The target was a phosphatidylglycerol/phosphatidylinositol transfer protein from Anaeramoeba flamelloides, or possibly one domain of it. The site was a largely hydrophobic surface formed by beta strands and neighboring loops, and the binder was a helical miniprotein of 66 residues.

Target sequence: MLKLLIVLLLVSTIYCKSWELCSSSEKDILTVKTVSIVPEPIQKGKNVTITFDGTLSEAIKDPANIHLEVYMSGIKIFTKDMDMCTAQNDVPCPISAGEHKLSQSFEVPAFVPTGEFTGKIVATNYDKKEVICIKFDEKIQG

Starting binder sequence: DDELAELYKELDEDMRNLIMEAIFAMGNPREFERIAAEIRRRAKGLSGDVRRRIYRFIRELEEAMQ

The two are predicted to dock like this:
Amino acid sequence: MLKLLIVLLLVSTIYCKSWELCSSSEKDILTVKTVSIVPEPIQKGKNVTITFDGTLSEAIKDPANIHLEVYMSGIKIFTKDMDMCTAQNDVPCPISAGEHKLSQSFEVPAFVPTGEFTGKIVATNYDKKEVICIKFDEKIQG
Amino acid sequence: DDELAELYKELDEDMRNLIMEAIFAMGNPREFERIAAEIRRRAKGLSGDVRRRIYRFIRELEEAMQ
């Protein structure tokens, strides 16, 4: 009996996701089916692969923006705006409406601080409509 | 005990952004040098202790790029 409860607790912690949609997501152009981040926790000096699977209700067109905010212990440590159409090369803009599966690998520099990072990613289309808004809570280890 | 995490507590948002940009620029020496020069310029206005910790960190990045 007790061993079964311990296994159930361990399984639930393994399936906790490190991200969630923002409260504004009902109107989002992108409906996310799955997001995967491998590995978790993220390892300094190693690659991390992020895969999105989802459906766009409208095409994404230039100029489109990705806004990133990153916090560590309540302190904003990084903020950046990026052009969405040049930030990812798997599908150049315009990105048609419909189903998309996008994958990107990044090398995590060895010199980033370790610890728990929280933040928000907001993507907006050419007309300022929200494409997606994700809040995240990720751990970086080395 | 991450020394960089402790240093960030002493810095303003702009300097924290520059340091993170430098870290991500380590694969591009020309861009890294531009950002590192800006960090060093701004560090001159900080306390001696904070300035020395910034210089040491930037030197560590430079050594790792060789």

All complexes described here were modeled, and every binding outcome was predicted from them rather than measured.

In the starting design, the binder's helix 2 ran along the target's strand from Ile75 to Thr79 and reached the loop bearing Pro109, Phe111, Val112 and Pro113. Helix 4 lay against target Phe111, while helix 1 and the loop before it met target Ile77, Pro113 and Thr114. Each variant carried one replacement and was compared with the working design, the best binder up to that point.

The first variant carried R16H in helix 2, where the binder's Arg16 lay against target Ile75 and Ile77 and hydrogen-bonded to the backbone of Lys76. The binder bearing R16H was predicted to underperform the working design. The variant could not be placed reliably on the target, so its contacts were unknown, but histidine was probably too short to do arginine's work along the strand.

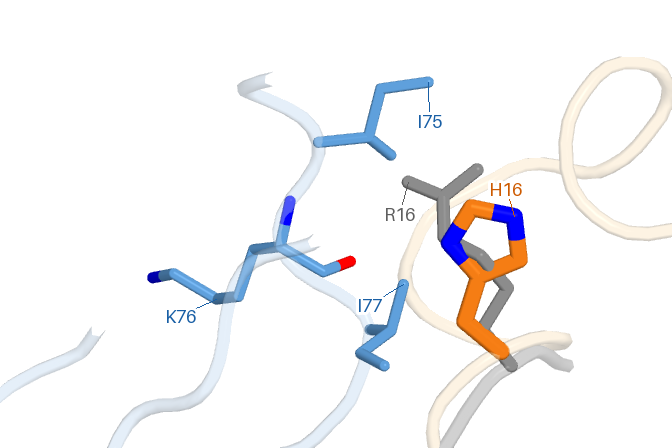
R16H beside target Ile75, Lys76 and Ile77, with the old side chain in gray, the new one in orange and target residues in blue. Throughout, dashed lines are the polar contacts of just the one model drawn; the text follows the consensus of the predictions, so the two can differ.

E13K reversed a charge in helix 2, where Glu13 rested against target Lys76 and formed a salt bridge with it. The predicted affinity conferred by E13K trailed that of the working design. No dependable model of the complex emerged. A likely cause was that an attraction between opposite charges had become a repulsion between lysines.

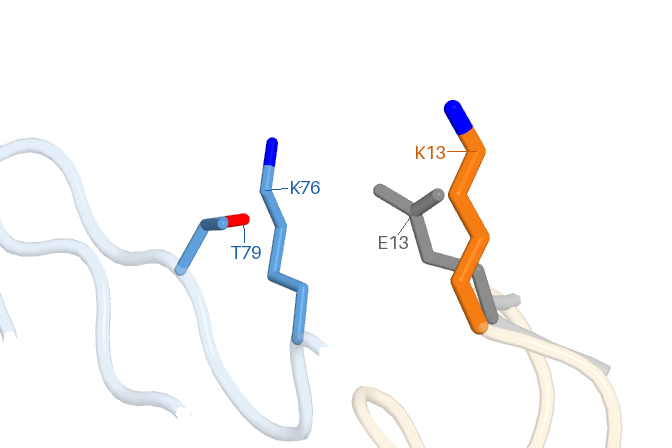
E13K with target Lys76 and Thr79.

N17Q lengthened an amide side chain in helix 2. Asn17 had touched target Phe78 and hydrogen-bonded to the backbone of Thr79. Modeling suggested that, upon N17Q, the binder gained affinity for the target, and this variant became the working design. Gln17 had the same partners, so the contacts alone did not explain the gain. Its extra methylene may have let the amide reach the strand with better geometry.

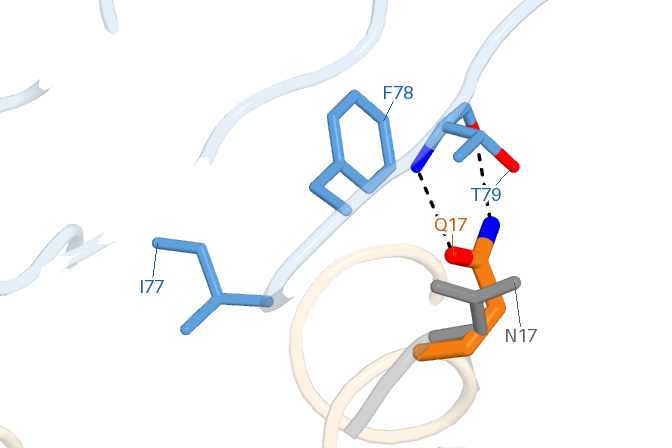
N17Q alongside target Ile77, Phe78 and Thr79.

Farther along helix 2, F24L replaced a phenylalanine that sat against target Phe78 and Pro109. Judged against the working design, F24L conferred essentially no change in predicted binding, and it was not kept. Leu24 reached both residues too, suggesting that a smaller hydrophobic side chain could stand in for the aromatic ring.

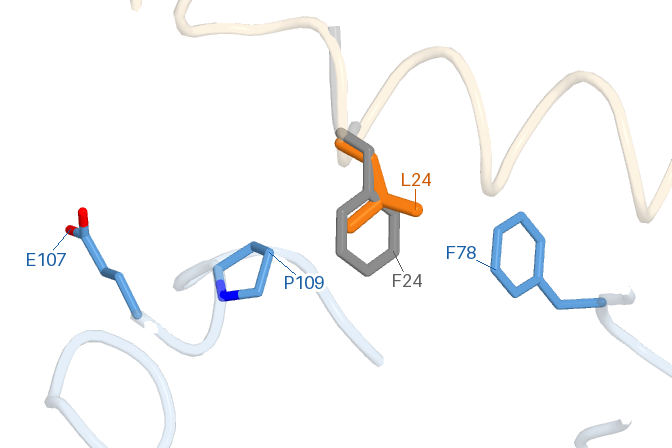
F24L with target Phe78, Glu107 and Pro109.

E21I put a branched hydrophobic residue in place of Glu21, which only grazed target Phe78 from helix 2. The binder bearing E21I was predicted to underperform the working design by a wide margin. Its position on the target was uncertain, and so light an original contact did not explain the loss. Glutamate may have suited a partly exposed position, or the beta-branched isoleucine may have fitted the helix poorly.

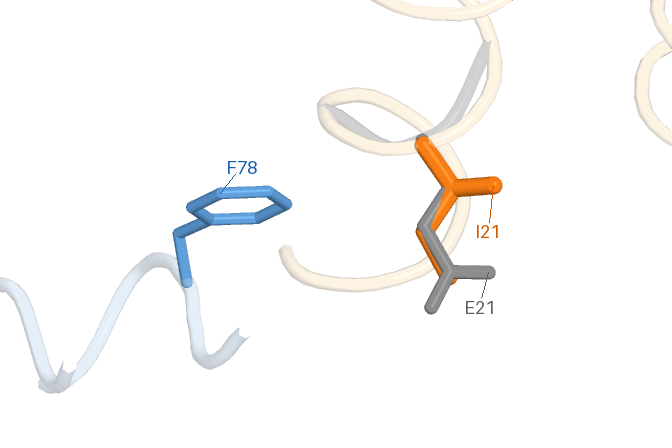
E21I near target Phe78, with the variant superimposed on the earlier design's pose.

In helix 4, L61M replaced a leucine that leaned on target Phe111. The computed affinity conferred by L61M exceeded that of the working design, and the replacement was carried forward with N17Q. Met61 met the same ring. Being unbranched and more flexible, methionine plausibly settled against it more closely, and its polarizable sulfur was a suitable partner for an aromatic group.

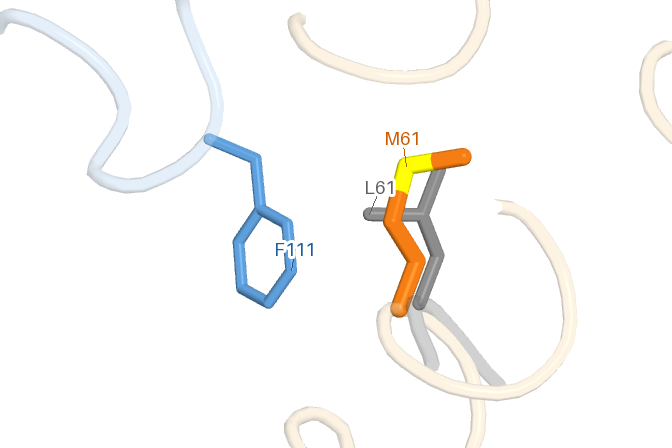
L61M next to target Phe111.

E60Q removed the charge from the neighboring Glu60, which had only a glancing contact with target Phe111. Modeling suggested that, upon E60Q, the binder roughly retained its affinity, and the working design stayed as it was. Gln60 was just as peripheral, so the charge there seemed to matter little.

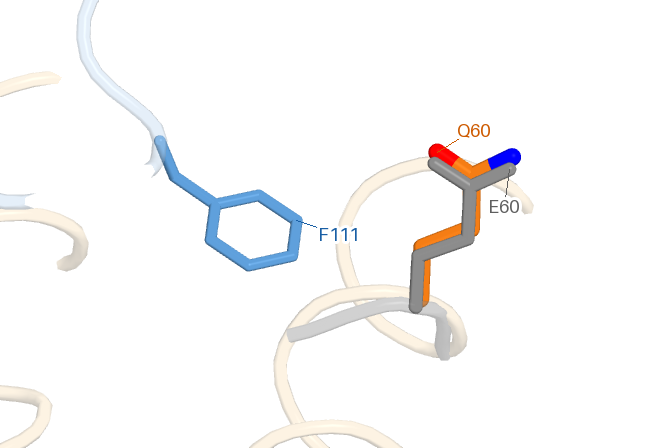
E60Q and target Phe111.

L4F enlarged a side chain in helix 1, where Leu4 rested on target Pro113. Judged against the working design, L4F conferred greatly diminished predicted binding. Phe4 still met Pro113, but helix 2 suffered: binder Glu13 no longer lay against target Lys76, and Arg16 lost both its hydrogen bond to the Lys76 backbone and its contact with Ile77. The bulkier ring probably shifted the binder, loosening its hold on the strand.

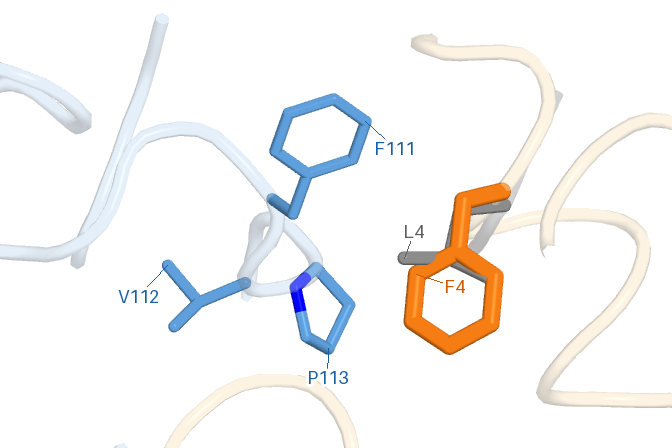
L4F with target Phe111, Val112 and Pro113, the old binder superimposed on the new pose.

D1S changed the binder's first residue, an aspartate that formed a salt bridge with target Lys44 in the model of this working design. The binder bearing D1S was predicted to perform like the working design and was set aside. Ser1 made no consistent contact with the target. An exposed salt bridge at a mobile chain end was probably worth little.

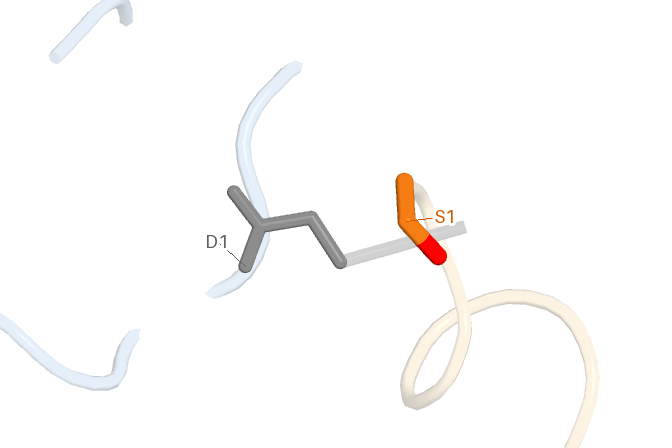
D1S with the old binder superimposed on the new pose and no target residue near enough to draw.

Y8L exchanged a helix 1 tyrosine, which touched target Ile77, for a smaller aliphatic residue. The predicted affinity conferred by Y8L surpassed that of the working design, so it joined N17Q and L61M. Leu8 lay against target Met72 instead. Binder Lys9 now reached target Met72 and Ile75, and binder Phe24 reached target Val112, although Glu13 stopped resting against target Lys76. Removing the large ring may have let helix 1 settle onto more of the hydrophobic surface, with effects well beyond the replaced residue.

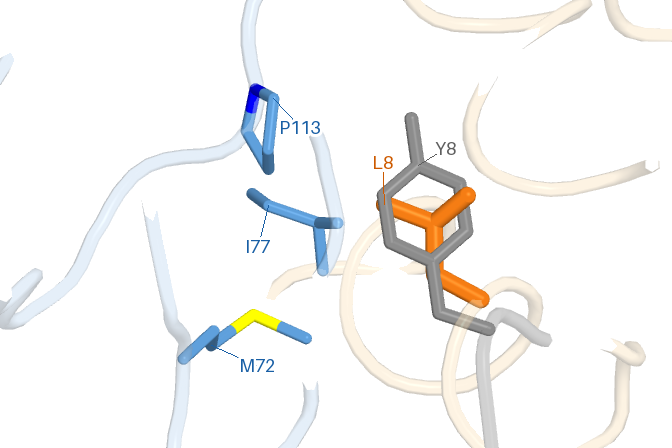
Y8L among target Met72, Ile77 and Pro113.

F24L was then made in this new background, where Phe24 touched target Phe78, Pro109 and Val112. Modeling suggested that the binder kept about the same affinity, and phenylalanine stayed. Leu24 held only Phe78, and binder Lys9 lost touch with target Met72. A hydrophobic contact with Phe78 may have been enough here; fewer contacts did not automatically mean weaker predicted binding.

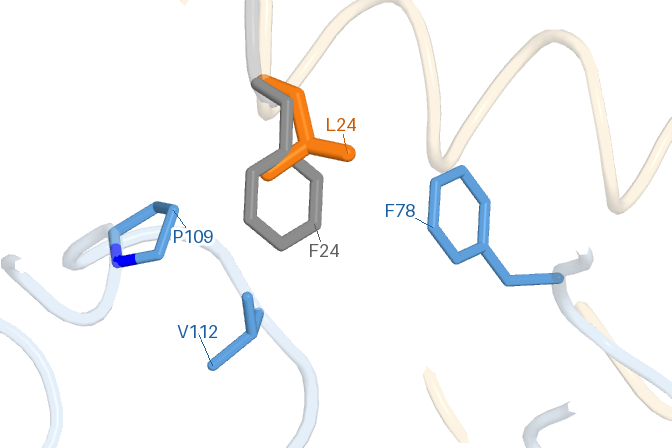
F24L with target Phe78, Pro109 and Val112.

E63R reversed the charge of Glu63, a helix 4 residue with no lasting target contact. Judged against the working design, E63R conferred no appreciable change in computed binding and was not adopted. Arg63 found no partner either, which probably explained why either charge was tolerated.

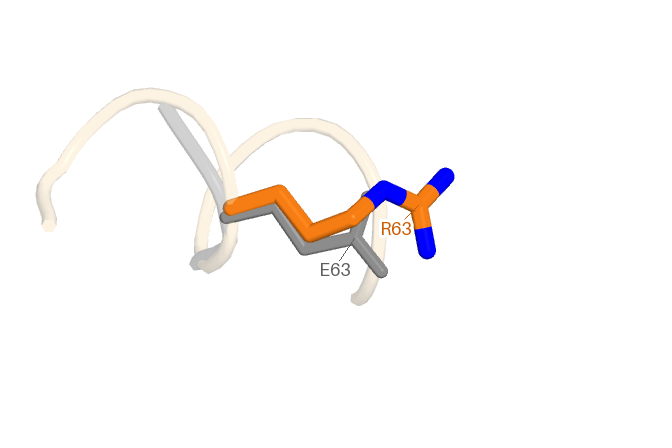
E63R, with no target residue close enough to show.

D1S was also repeated, now in a working design whose Asp1 had no stable partner on the target. The binder bearing D1S was predicted to perform much like the working design, which kept its aspartate. Ser1 merely brushed target Lys44, Pro113 and Thr114, consistent with a loose terminus that contributed little.

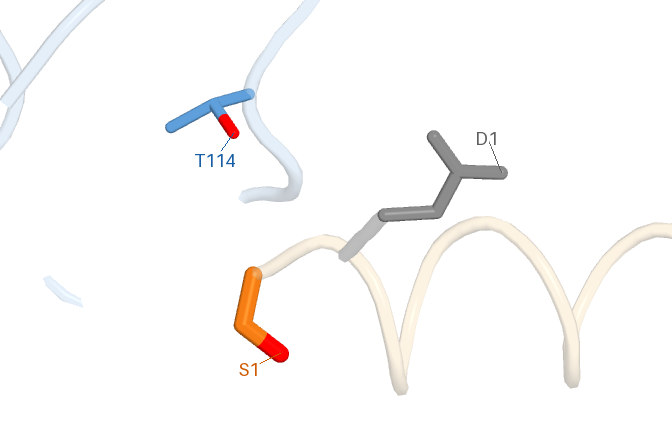
D1S near target Thr114, with the old binder overlaid on the new pose.

F24K placed a charged side chain where Phe24 met target Phe78, Pro109 and Val112. The predicted affinity conferred by F24K fell far below that of the working design. The variant had no trustworthy placement on the target. Since leucine had been tolerated, the trouble was probably less the missing ring than the cost of burying a charge among nonpolar residues.

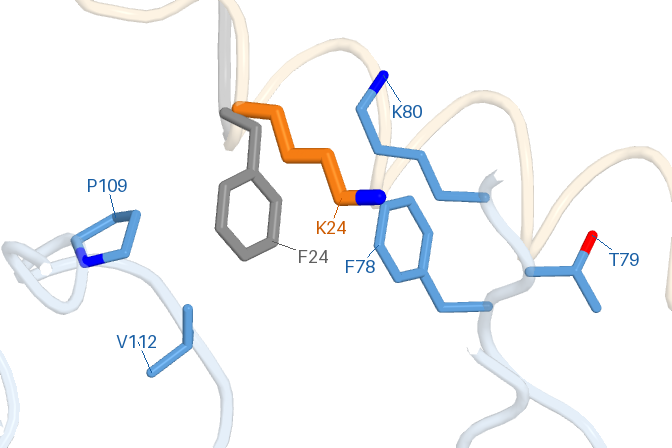
F24K overlaid on the earlier design's pose, with target Phe78, Thr79, Lys80, Pro109 and Val112.

Y55D swapped a large aromatic residue for a small acidic one in helix 4, where Tyr55 made no persistent contact with the target. Modeling suggested that, upon Y55D, the binder's affinity stayed about level, and the replacement was not retained. Asp55 also stayed out of the interface, which was presumably why so drastic a change had so little effect.

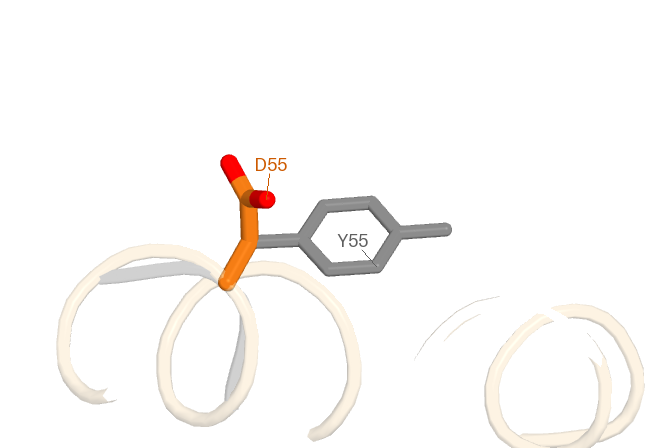
Y55D, with no target residue within drawing distance.

D2N neutralized Asp2 in the binder's opening loop, which lay against target Pro113 and hydrogen-bonded to both the backbone and the side chain of Thr114. Judged against the working design, D2N left predicted binding about the same, and Asp2 remained. Asn2 only skimmed Thr114, and binder Phe24 lost its contact with target Val112. The lost hydrogen bonds may have counted for little at the rim of the interface, where water could substitute for them.

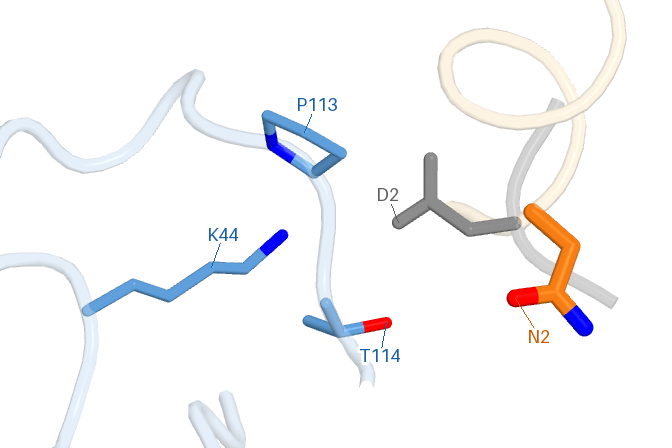
D2N with target Lys44, Pro113 and Thr114.

L4G removed the side chain with which Leu4 covered target Pro113. The binder bearing L4G was predicted to underperform the working design. Gly4 scarcely reached the proline, and a new contact between binder Glu60 and target Phe111 did not compensate. Glycine likely left hydrophobic surface uncovered and may also have loosened helix 1. Together with L4F, this pointed to a position suited to a medium-sized side chain.

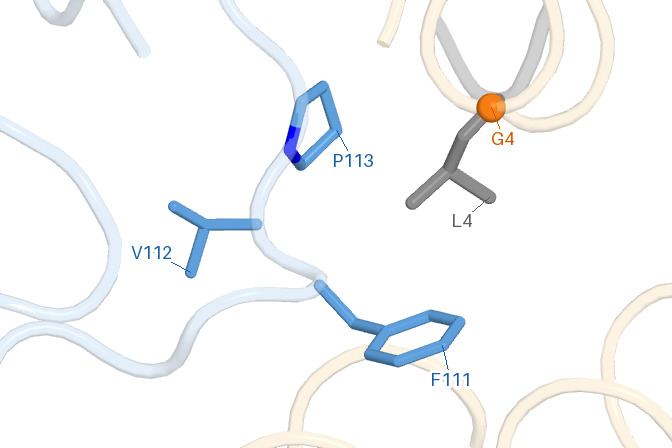
L4G beside target Phe111, Val112 and Pro113.

R16H was made again, with Arg16 still spanning target Ile75 and Ile77 and hydrogen-bonding to the Lys76 backbone. The computed affinity conferred by R16H trailed that of the working design. This time the complex could be modeled, and His16 kept only Ile77. Binder Lys9 also lost target Met72 and Ile75, and binder Phe24 lost target Val112, suggesting that arginine's long reach helped seat the wider interface.

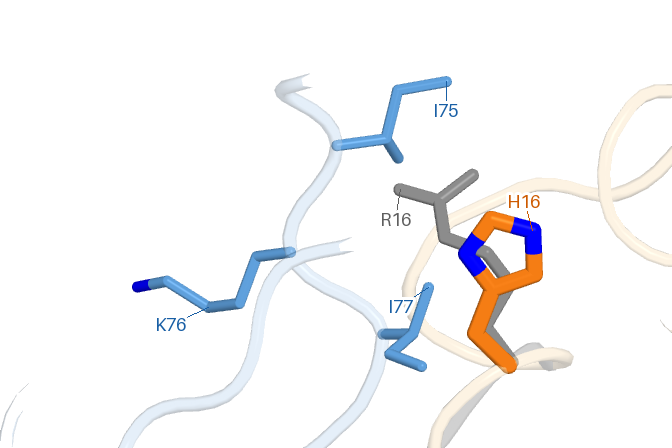
R16H with target Ile75, Lys76 and Ile77.

R16I put a purely hydrophobic residue in place of the same arginine along the target's Ile75 to Ile77 stretch. Modeling suggested that, upon R16I, the binder lost affinity for the target. Ile16 touched only Ile77, and binder Lys9 again parted from target Met72 and Ile75. Binder Gln17 picked up a hydrogen bond to the target's Lys76 backbone, but this did not offset the loss. Like histidine, isoleucine apparently lacked the length to cover both target isoleucines while bonding to the strand.

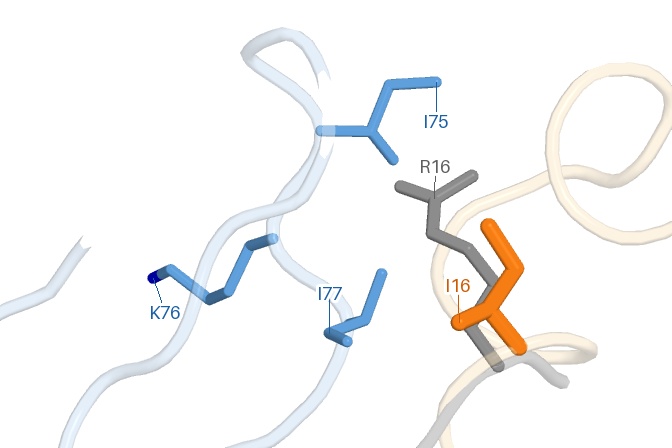
R16I alongside target Ile75, Lys76 and Ile77.

The best design overall carried Y8L, N17Q and L61M. It was predicted to bind far better than the starting design, and its interface was modeled with confidence.

Final binder sequence: DDELAELLKELDEDMRQLIMEAIFAMGNPREFERIAAEIRRRAKGLSGDVRRRIYRFIREMEEAMQ

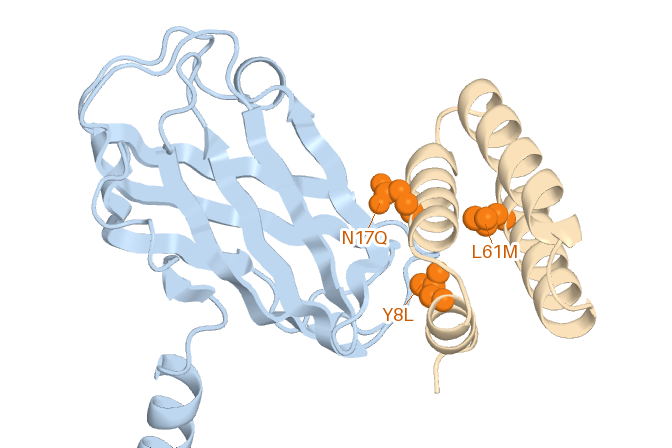
The whole final complex, with the target in pale blue, the binder in pale orange and the side chains that differ from the start as orange spheres.

For this target, the predictions favored a binder that combined well-fitted hydrophobic contacts with hydrogen bonds to the strand backbone. Helix 2 carried the center of the interface. At position 16, arginine was preferred to histidine or isoleucine, lying across target Ile75 and Ile77 while bonding to the Lys76 backbone. At position 17, glutamine was preferred to asparagine against target Phe78 and Thr79. Position 24 called for a hydrophobic residue near target Phe78, with phenylalanine and leucine about equal. Binder Met20, Ile23, Met26, Phe57 and Ala64 supplied further nonpolar contacts, many around target Phe111, though they were never varied.

On the flanking helices, the predictions favored methionine at binder position 61 against target Phe111, leucine at position 8 against target Met72, and leucine at position 4 against target Pro113. They disfavored a bulky ring or glycine at position 4, a shorter side chain at 16, lysine at 24, isoleucine in place of Glu21 and, at least in the starting design, lysine at 13 opposite target Lys76. Replacements at binder positions 1, 2, 55, 60 and 63 made little difference. Every predicted gain came from adjusting the size or shape of an uncharged side chain that already touched the target.